Substitutions in a minibinder designed against YbeY

The target is YbeY, a bacterial endoribonuclease involved in ribosomal RNA maturation. The site spans helices, strands and loops, and mixes acidic side chains with exposed aromatic and aliphatic ones. The binder has 66 residues in three helices. All structures and binding effects described here are computed, and none is measured.

Target sequence: MAHNGTYTPLYDIIDAPDSLDRVALERALIYILQDLEEKPCLFTIKFTDDTEIQQLNKDFRGKDKPTNVLSFPNDSEDYLGDIAISIDTIKREAEEQGKPYEHHTLHMIIHGFLHLLGFDHIDDDEAEEMESFEIAVLQEIGIKNPYI

Starting binder: MRSRKERRRERGRKLWEKILERAEKVVGKNPEKAKLFAEYIKIQFRYYGAVSTFRVYYFLKYLESQ

In silico complex, binder last:
Amino acid sequence: MAHNGTYTPLYDIIDAPDSLDRVALERALIYILQDLEEKPCLFTIKFTDDTEIQQLNKDFRGKDKPTNVLSFPNDSEDYLGDIAISIDTIKREAEEQGKPYEHHTLHMIIHGFLHLLGFDHIDDDEAEEMESFEIAVLQEIGIKNPYI
Amino acid sequence: MRSRKERRRERGRKLWEKILERAEKVVGKNPEKAKLFAEYIKIQFRYYGAVSTFRVYYFLKYLESQ
Repeated sequence: MAHNGTYTPLYDIIDAPDSLDRVALERALIYILQDLEEKPCLFTIKFTDDTEIQQLNKDFRGKDKPTNVLSFPNDSEDYLGDIAISIDTIKREAEEQGKPYEHHTLHMIIHGFLHLLGFDHIDDDEAEEMESFEIAVLQEIGIKNPYI
Repeated sequence: MRSRKERRRERGRKLWEKILERAEKVVGKNPEKAKLFAEYIKIQFRYYGAVSTFRVYYFLKYLESQ
């Protein structure tokens, strides 16, 4: 049997926009897990609005403002965690940056997923490593480098 | 330097500790809320084999509103 889920994650998507390219998303997630040699994992993506993500940002990070994506890692081998994404913020950022909304959405999911996996950008070396990996993942699904 | 997996697990533990602090405030001395919270946690373990910090956060907000 060909490659049929050795690295395919199981995940729930709550309130996704109709425009979400789920095939591209799944390809990106498989690419990440395969490259990192990570076991399949369970996680949740919840799409929400600025009001709700602002409350989350305030309650968990002490920042009373909207943001694009928040990651909630889990102390578990099997359940990786949860990702919250504000549709409102992503639309604004995509417009401001002159990129397709769909591409920015996939980038923010990938960014949040890498954070669930323990990537970070606290120092310059870690930031370069995470950004370089994001670029490679996005290229795999036909999305232009978002950091140019 | 800690591995990426160790960092992930530590971050999850810290988030869960914040949730437990909130749970203590929300549940307090209310036995009905305590029972509902405990039942919800059991369901999480049964379904996911783990406890989703995110889902528990929303369940606590629901209990808070009652």

Each mutant is made from, and compared with, the baseline, meaning the best design up to that point. Substitutions always refer to the binder, and target residues are identified as such.

1. R9N/Y58W/K61L. In helix 1, R9 lies against target D75 and S76 and forms salt bridges with D75 and E77. In helix 3, Y58 hydrogen-bonds to target E52, and K61 grazes target Q55. The mutant is predicted to bind much more weakly. N9 touches only D75, W58 meets E52 without the hydrogen bond, and L61 makes no lasting contact. Binder R13 also loses its bridge to D75. The combined loss of polar partners for these acids probably explains the drop.

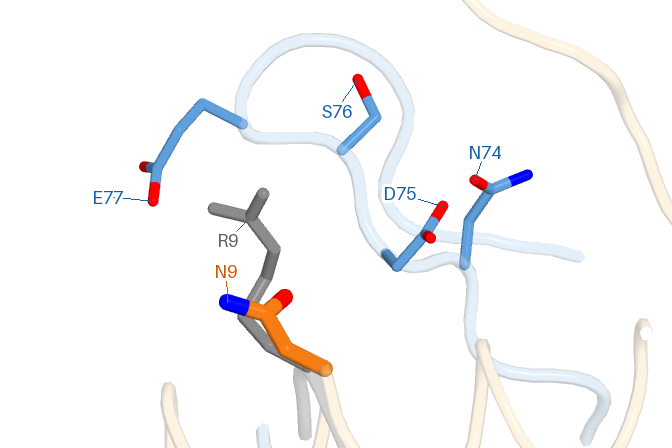
R9N beside target N74, D75, S76 and E77, with the old side chain in gray, the new one in orange and target residues in blue. These views use one predicted model apiece and draw its polar contacts as dashes; the text follows the consensus of the predictions, so the two can differ.

2. R8I/S52H/Y57W. R8, in helix 1, rests on target L80 and L116. The loop residue S52 hydrogen-bonds to target D82, and Y57, in helix 3, covers target L56, D59 and F60. Computed binding goes down sharply. I8 shifts toward target L116–G118, H52 loses the D82 bond, and W57 keeps a hydrogen bond to D59. Losing the long arginine or the serine hydroxyl could be responsible, but the effects are not separated.

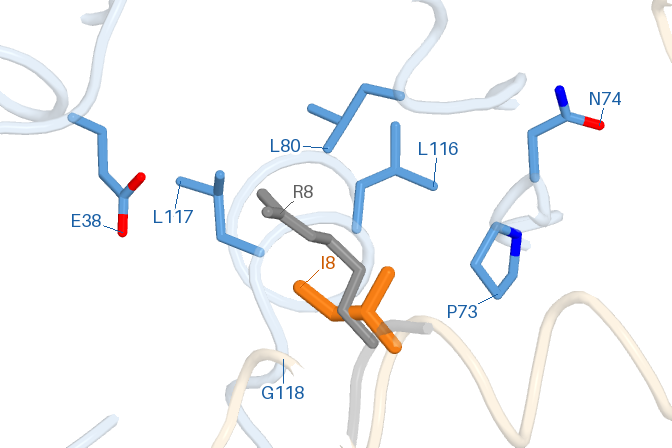
R8I with target P73, N74, L80 and L116–G118.

3. R11H. R11, in helix 1, contacts target P73 and forms a salt bridge with target D120. The prediction is essentially unchanged, and the baseline stands. H11 keeps the P73 contact without the bridge, suggesting that this charge pair contributes little.

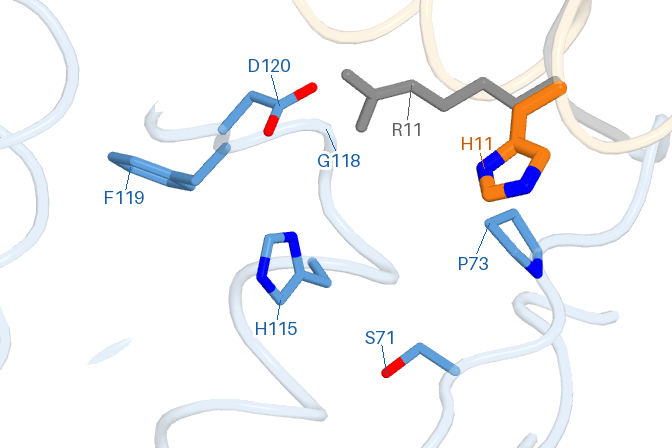
R11H near target P73, H115 and D120.

4. R13M/L15F/T53S. In helix 1, R13 pairs with target D75, and L15 sits on target F60, F72 and P73. T53, in helix 3, also touches F60. The calculation disfavors the mutant. M13 leaves the interface, F15 gains no partners, and S53 only brushes F72. Removing the threonine methyl may loosen the fit against the aromatic patch, although the lost salt bridge could also matter.

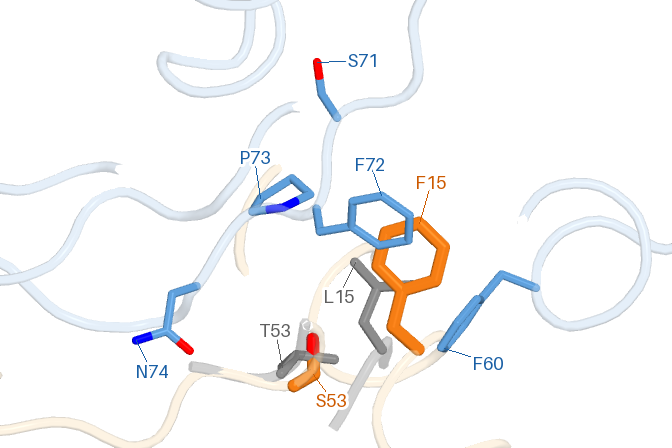
L15F and T53S against target F60, F72 and P73.

5. R4K/R7M/K18A. All three lie in helix 1. R4 contacts target G118 and F119, R7 bonds to the target's G118 backbone and E126, and K18 leans on target F60. Computed binding stays about level, so nothing is adopted. K4 retains its contacts and adds a salt bridge to target E129, while M7 and A18 largely disengage. Either the lost contacts are minor or the new bridge offsets them.

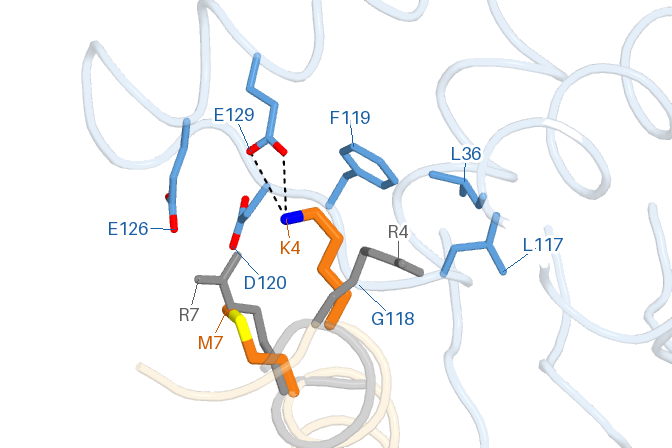
R4K and R7M near target G118, F119, E126 and E129.

6. R11Y/L15V/S52F. R11 bridges to target D120, L15 covers target F60, F72 and P73, and S52 bonds to target D82. This mutant comes out behind in the prediction. Y11 hydrogen-bonds to D120, the shorter V15 no longer reaches P73, and F52 gains target L42 but cannot bond to D82. Binder R9 and R13 lose their bridges to target D75. As in mutant 2, replacing the small polar serine with a ring may be costly.

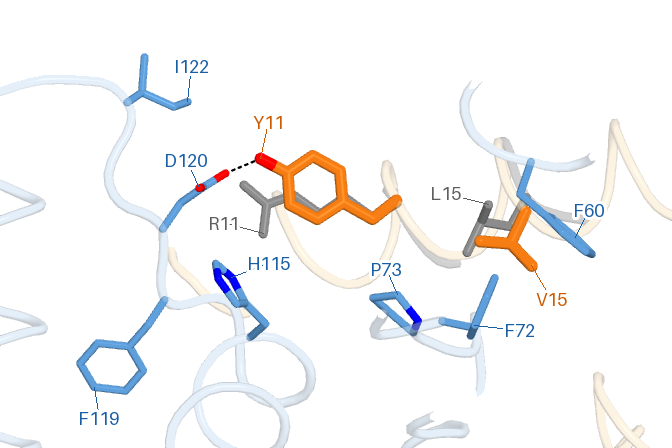
R11Y and L15V with target F60, F72, P73 and D120.

7. V51H. V51, in the loop before helix 3, hydrogen-bonds through its backbone to target N74. The calculation finds no clear difference, and valine is kept. H51 makes only glancing contact with N74 and target Y79, so neither the valine side chain nor that bond appears decisive.

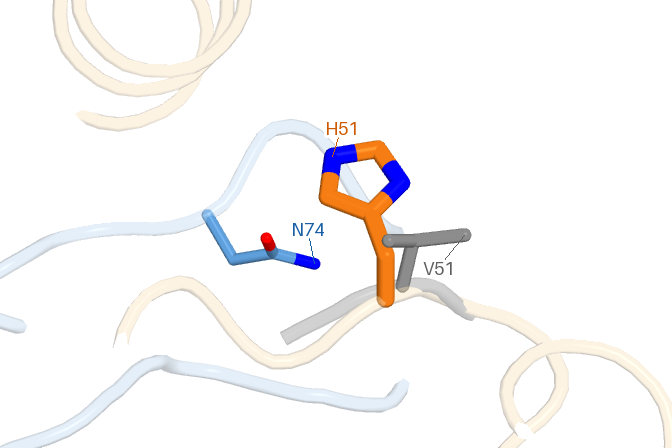
V51H next to target N74.

8. R7E/R9G/Y48R. R7 pairs with target E126, and R9 with target D75 and E77. Y48, in helix 2, lies at the fringe of target D12, L42 and Y79. The mutant is inferior by the score. None of the new residues makes more than slight contact. Removing two positive charges from an acidic surface is a plausible cause, and glycine may also destabilize helix 1.

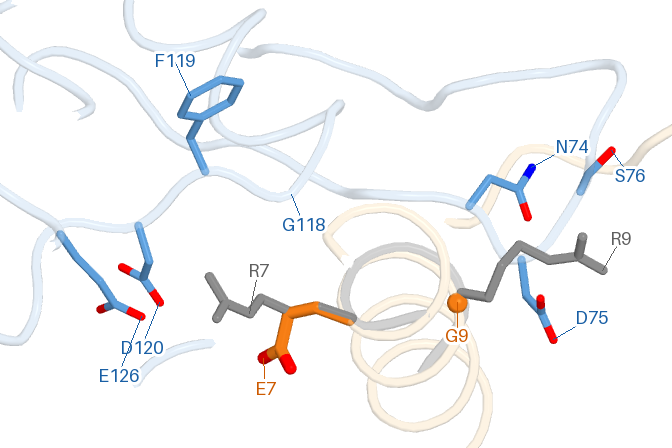
R9G and R7E near target D75, S76, G118 and E126.

9. Y57W. Y57 lies over target L56, D59 and F60 and hydrogen-bonds to D59. The mutant is predicted to bind more tightly and becomes the baseline. W57 keeps the hydrogen bond and the L56 and F60 contacts, and extends to target E52 and Q55. The indole probably covers more of this target helix while still offering a hydrogen-bond donor. This result points to R8I or S52H as the liability in mutant 2.

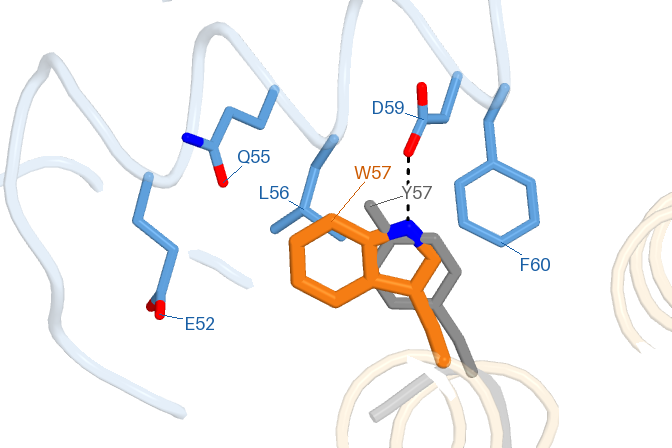
Y57W against target E52, Q55, L56, D59 and F60.

10. R9Y/I19P/R22E. Along helix 1, R9 pairs with target D75 and E77, I19 touches target F60, and R22 pairs with target D59. Computed binding goes down. Y9 trades salt bridges for hydrogen bonds to E77, P19 still meets F60, and E22 loses its partner. Proline within a helix and a charge reversal near D59 are both likely burdens.

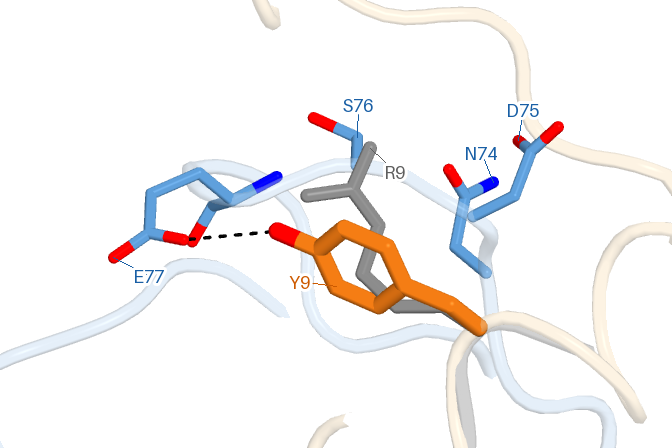
R9Y beside target N74, D75, S76 and E77.

11. R4Q/R8K/Y58E. R4 contacts target G118 and F119. R8 lies on target L80 and L116 and bonds to the backbone of target N74 and S76. Y58 touches target K46 and bonds to target E52. The calculation strongly disfavors the mutant. Q4 keeps its contacts, K8 keeps the backbone bonds but loses L116, and E58 brings a negative charge close to E52. Repulsion there and a poorer fit at position 8 may both contribute.

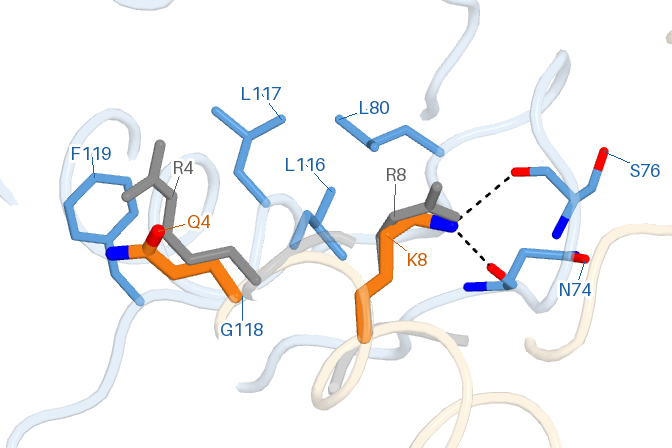
R8K and R4Q with target N74, S76, L80, L116, G118 and F119.

12. K5R. K5, early in helix 1, forms a salt bridge with target E77. Predicted binding is about the same, leaving the baseline in place. R5 only skims E77 and target L117, which suggests that this peripheral bridge is dispensable.

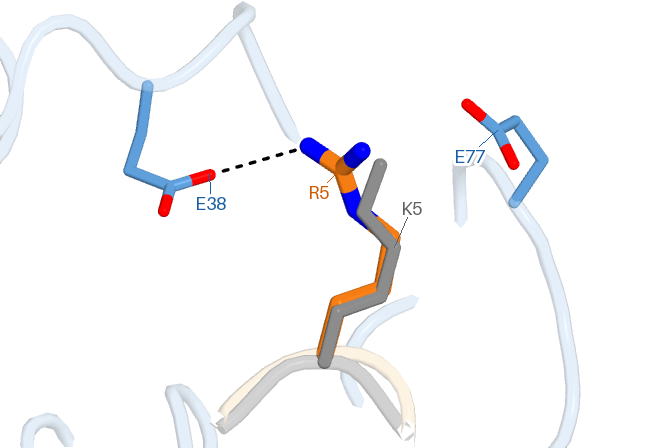
K5R near target E38 and E77.

13. G12H/Y48L/T53V. G12, in helix 1, scarcely reaches target P73–D75. Y48 rests on target Y79, and T53 on target F60. The mutant comes out ahead in the prediction, and all three substitutions are carried forward. H12 now lies against P73, N74 and D75, while L48 and V53 preserve the earlier contacts. Binder R4 gains a bridge to target E38, though the bridges from binder R9 to target E77 and binder R11 to target D120 disappear. Histidine plausibly fills a gap and valine may suit the phenylalanine better than threonine does, but neither is tested alone.

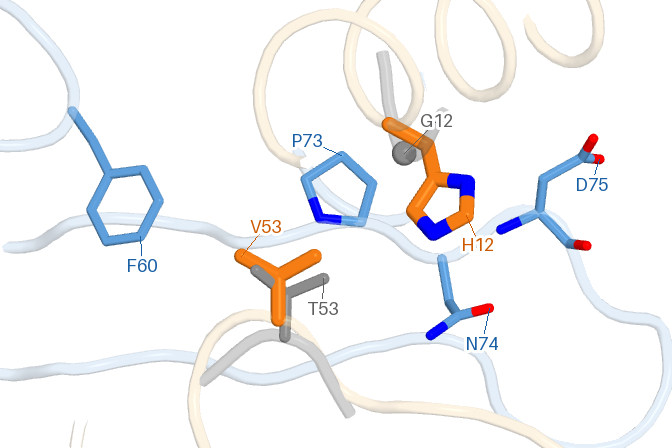
G12H and T53V with target F60, P73, N74 and D75.

14. R13E/V51P/F54L. R13 has no stable target contact in this baseline, and V51 bonds through its backbone to target N74. F54, in helix 3, sits among target K46, L56, F72, D82 and A84. The mutant is superior by the score and is the new baseline. E13 stays clear of the target, and P51 keeps the N74 bond. L54 gives up A84 but makes a backbone hydrogen bond to D82, and binder V53 now reaches F72. Leucine may let helix 3 seat better, and proline may stiffen the loop, although their contributions cannot be separated.

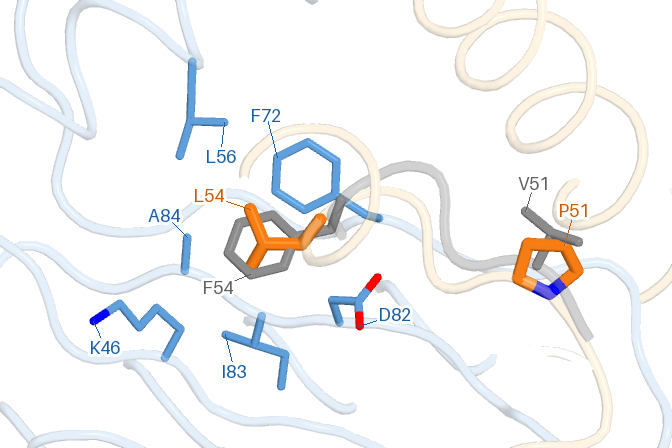
F54L and V51P with target K46, L56, F72, D82 and A84.

15. R7H/L15V/L54Y. R7 engages target G118, D120 and E126. L15 contacts target F60 and F72, and L54 occupies the pocket formed by target K46, L56, F72 and D82. Computed binding falls steeply. H7 loses the arginine's polar bonds, and V15 keeps both contacts. Y54 hydrogen-bonds to target E52 but loses F72. Since R7M is tolerated in mutant 5, a poor fit of the larger, more polar tyrosine is a reasonable suspect, though L15V also appears in the disfavored mutant 6.

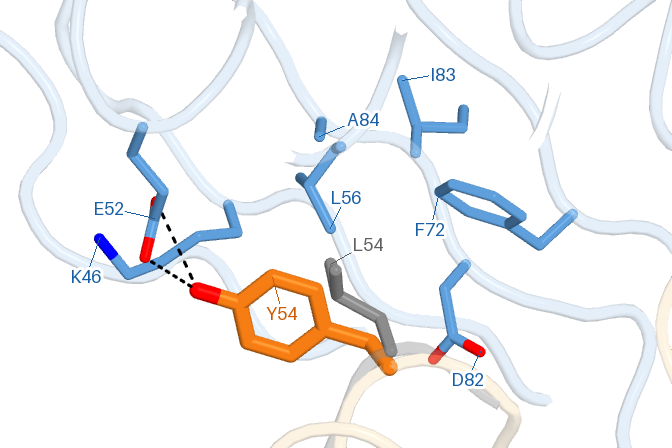
L54Y among target K46, E52, L56, F72 and D82.

16. R8F. R8 now runs along target P73 and L116–G118 and hydrogen-bonds to the backbone of target N74 and L116. The mutant is predicted to bind far more weakly. F8 retains contact with P73, L116 and G118 but makes neither hydrogen bond, and binder R4 loses its bonds to target E38 and L117. The position appears to need polar bonding as well as bulk.

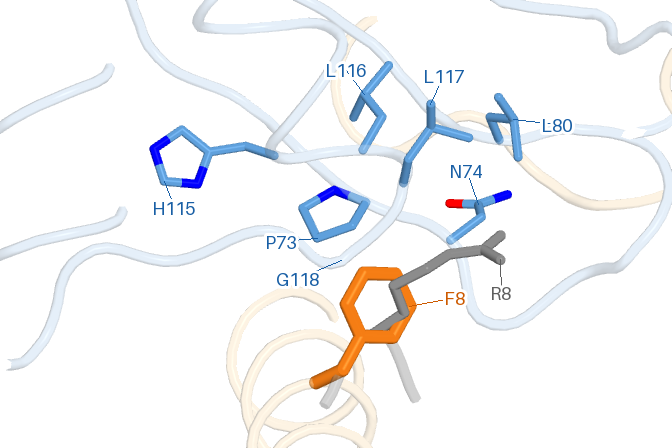
R8F with target P73, N74 and L116–G118.

17. R8H/R9S/L48M. R8 links the target's N74 and L116 regions, R9 touches target D75, and L48 contacts target L42 and Y79. The mutant is disfavored by the calculation. S9 hydrogen-bonds to D75, and M48 keeps the leucine's partners. H8 preserves both backbone bonds but no longer lies along L116–G118, and binder R4 again loses target E38. Together with the isoleucine, lysine and phenylalanine variants, this suggests that arginine best combines reach, surface contact and hydrogen bonding here.

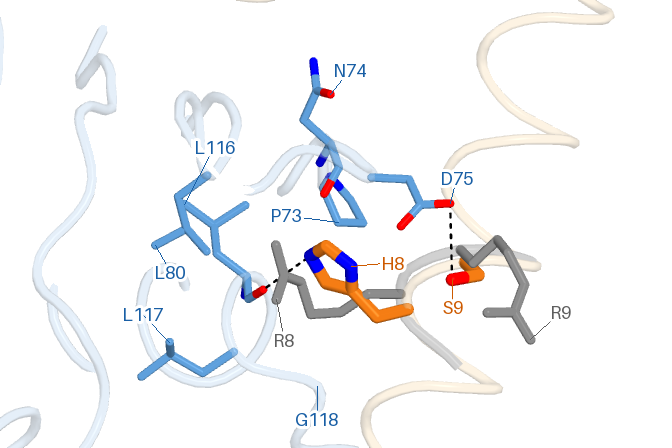
R8H and R9S with target P73, N74, D75 and L116–G118.

The best design overall is mutant 14, which carries G12H/R13E/Y48L/V51P/T53V/F54L/Y57W. It is predicted to bind much more tightly than the starting design, and its interface is modelled with confidence.

Final binder: MRSRKERRRERHEKLWEKILERAEKVVGKNPEKAKLFAEYIKIQFRYLGAPSVLRVWYFLKYLESQ

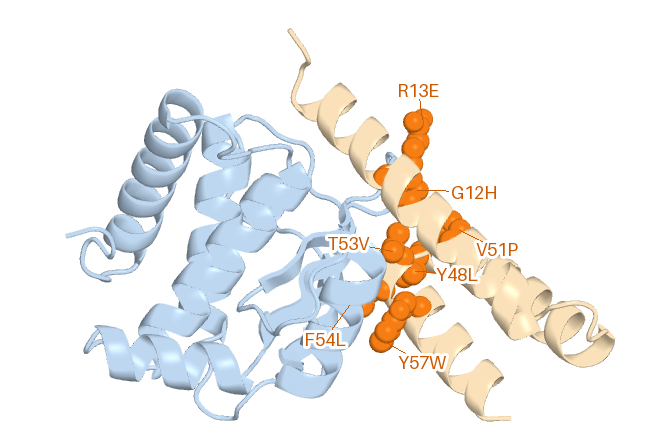
The final complex, with the target in pale blue, the binder in pale orange and the side chains that differ from the start as orange spheres.

The predictions favor a binder that covers the target's L56/F60/F72 patch with nonpolar side chains and supplies hydrogen-bond donors around it. The clearest preferences, each supported by a single substitution, are arginine at binder position 8, spanning the target backbone at N74 and L116, and tryptophan at 57, covering target L56 and F60 while bonding to D59. Combined substitutions suggest leucine at 15 and 54, valine at 53, histidine at 12 against target P73–D75, serine at 52 for target D82, and tyrosine at 58 for target E52. Binder R55, never varied, bonds to target D12 and T44. Positions 5, 11 and 51 tolerate the changes tried.

The calculations argue against replacing R8 and, less directly, against rings at 52, tyrosine at 54 and proline within helix 1. Acidic residues facing target acids, as at binder positions 7, 22 and 58, also appear only in disfavored mutants.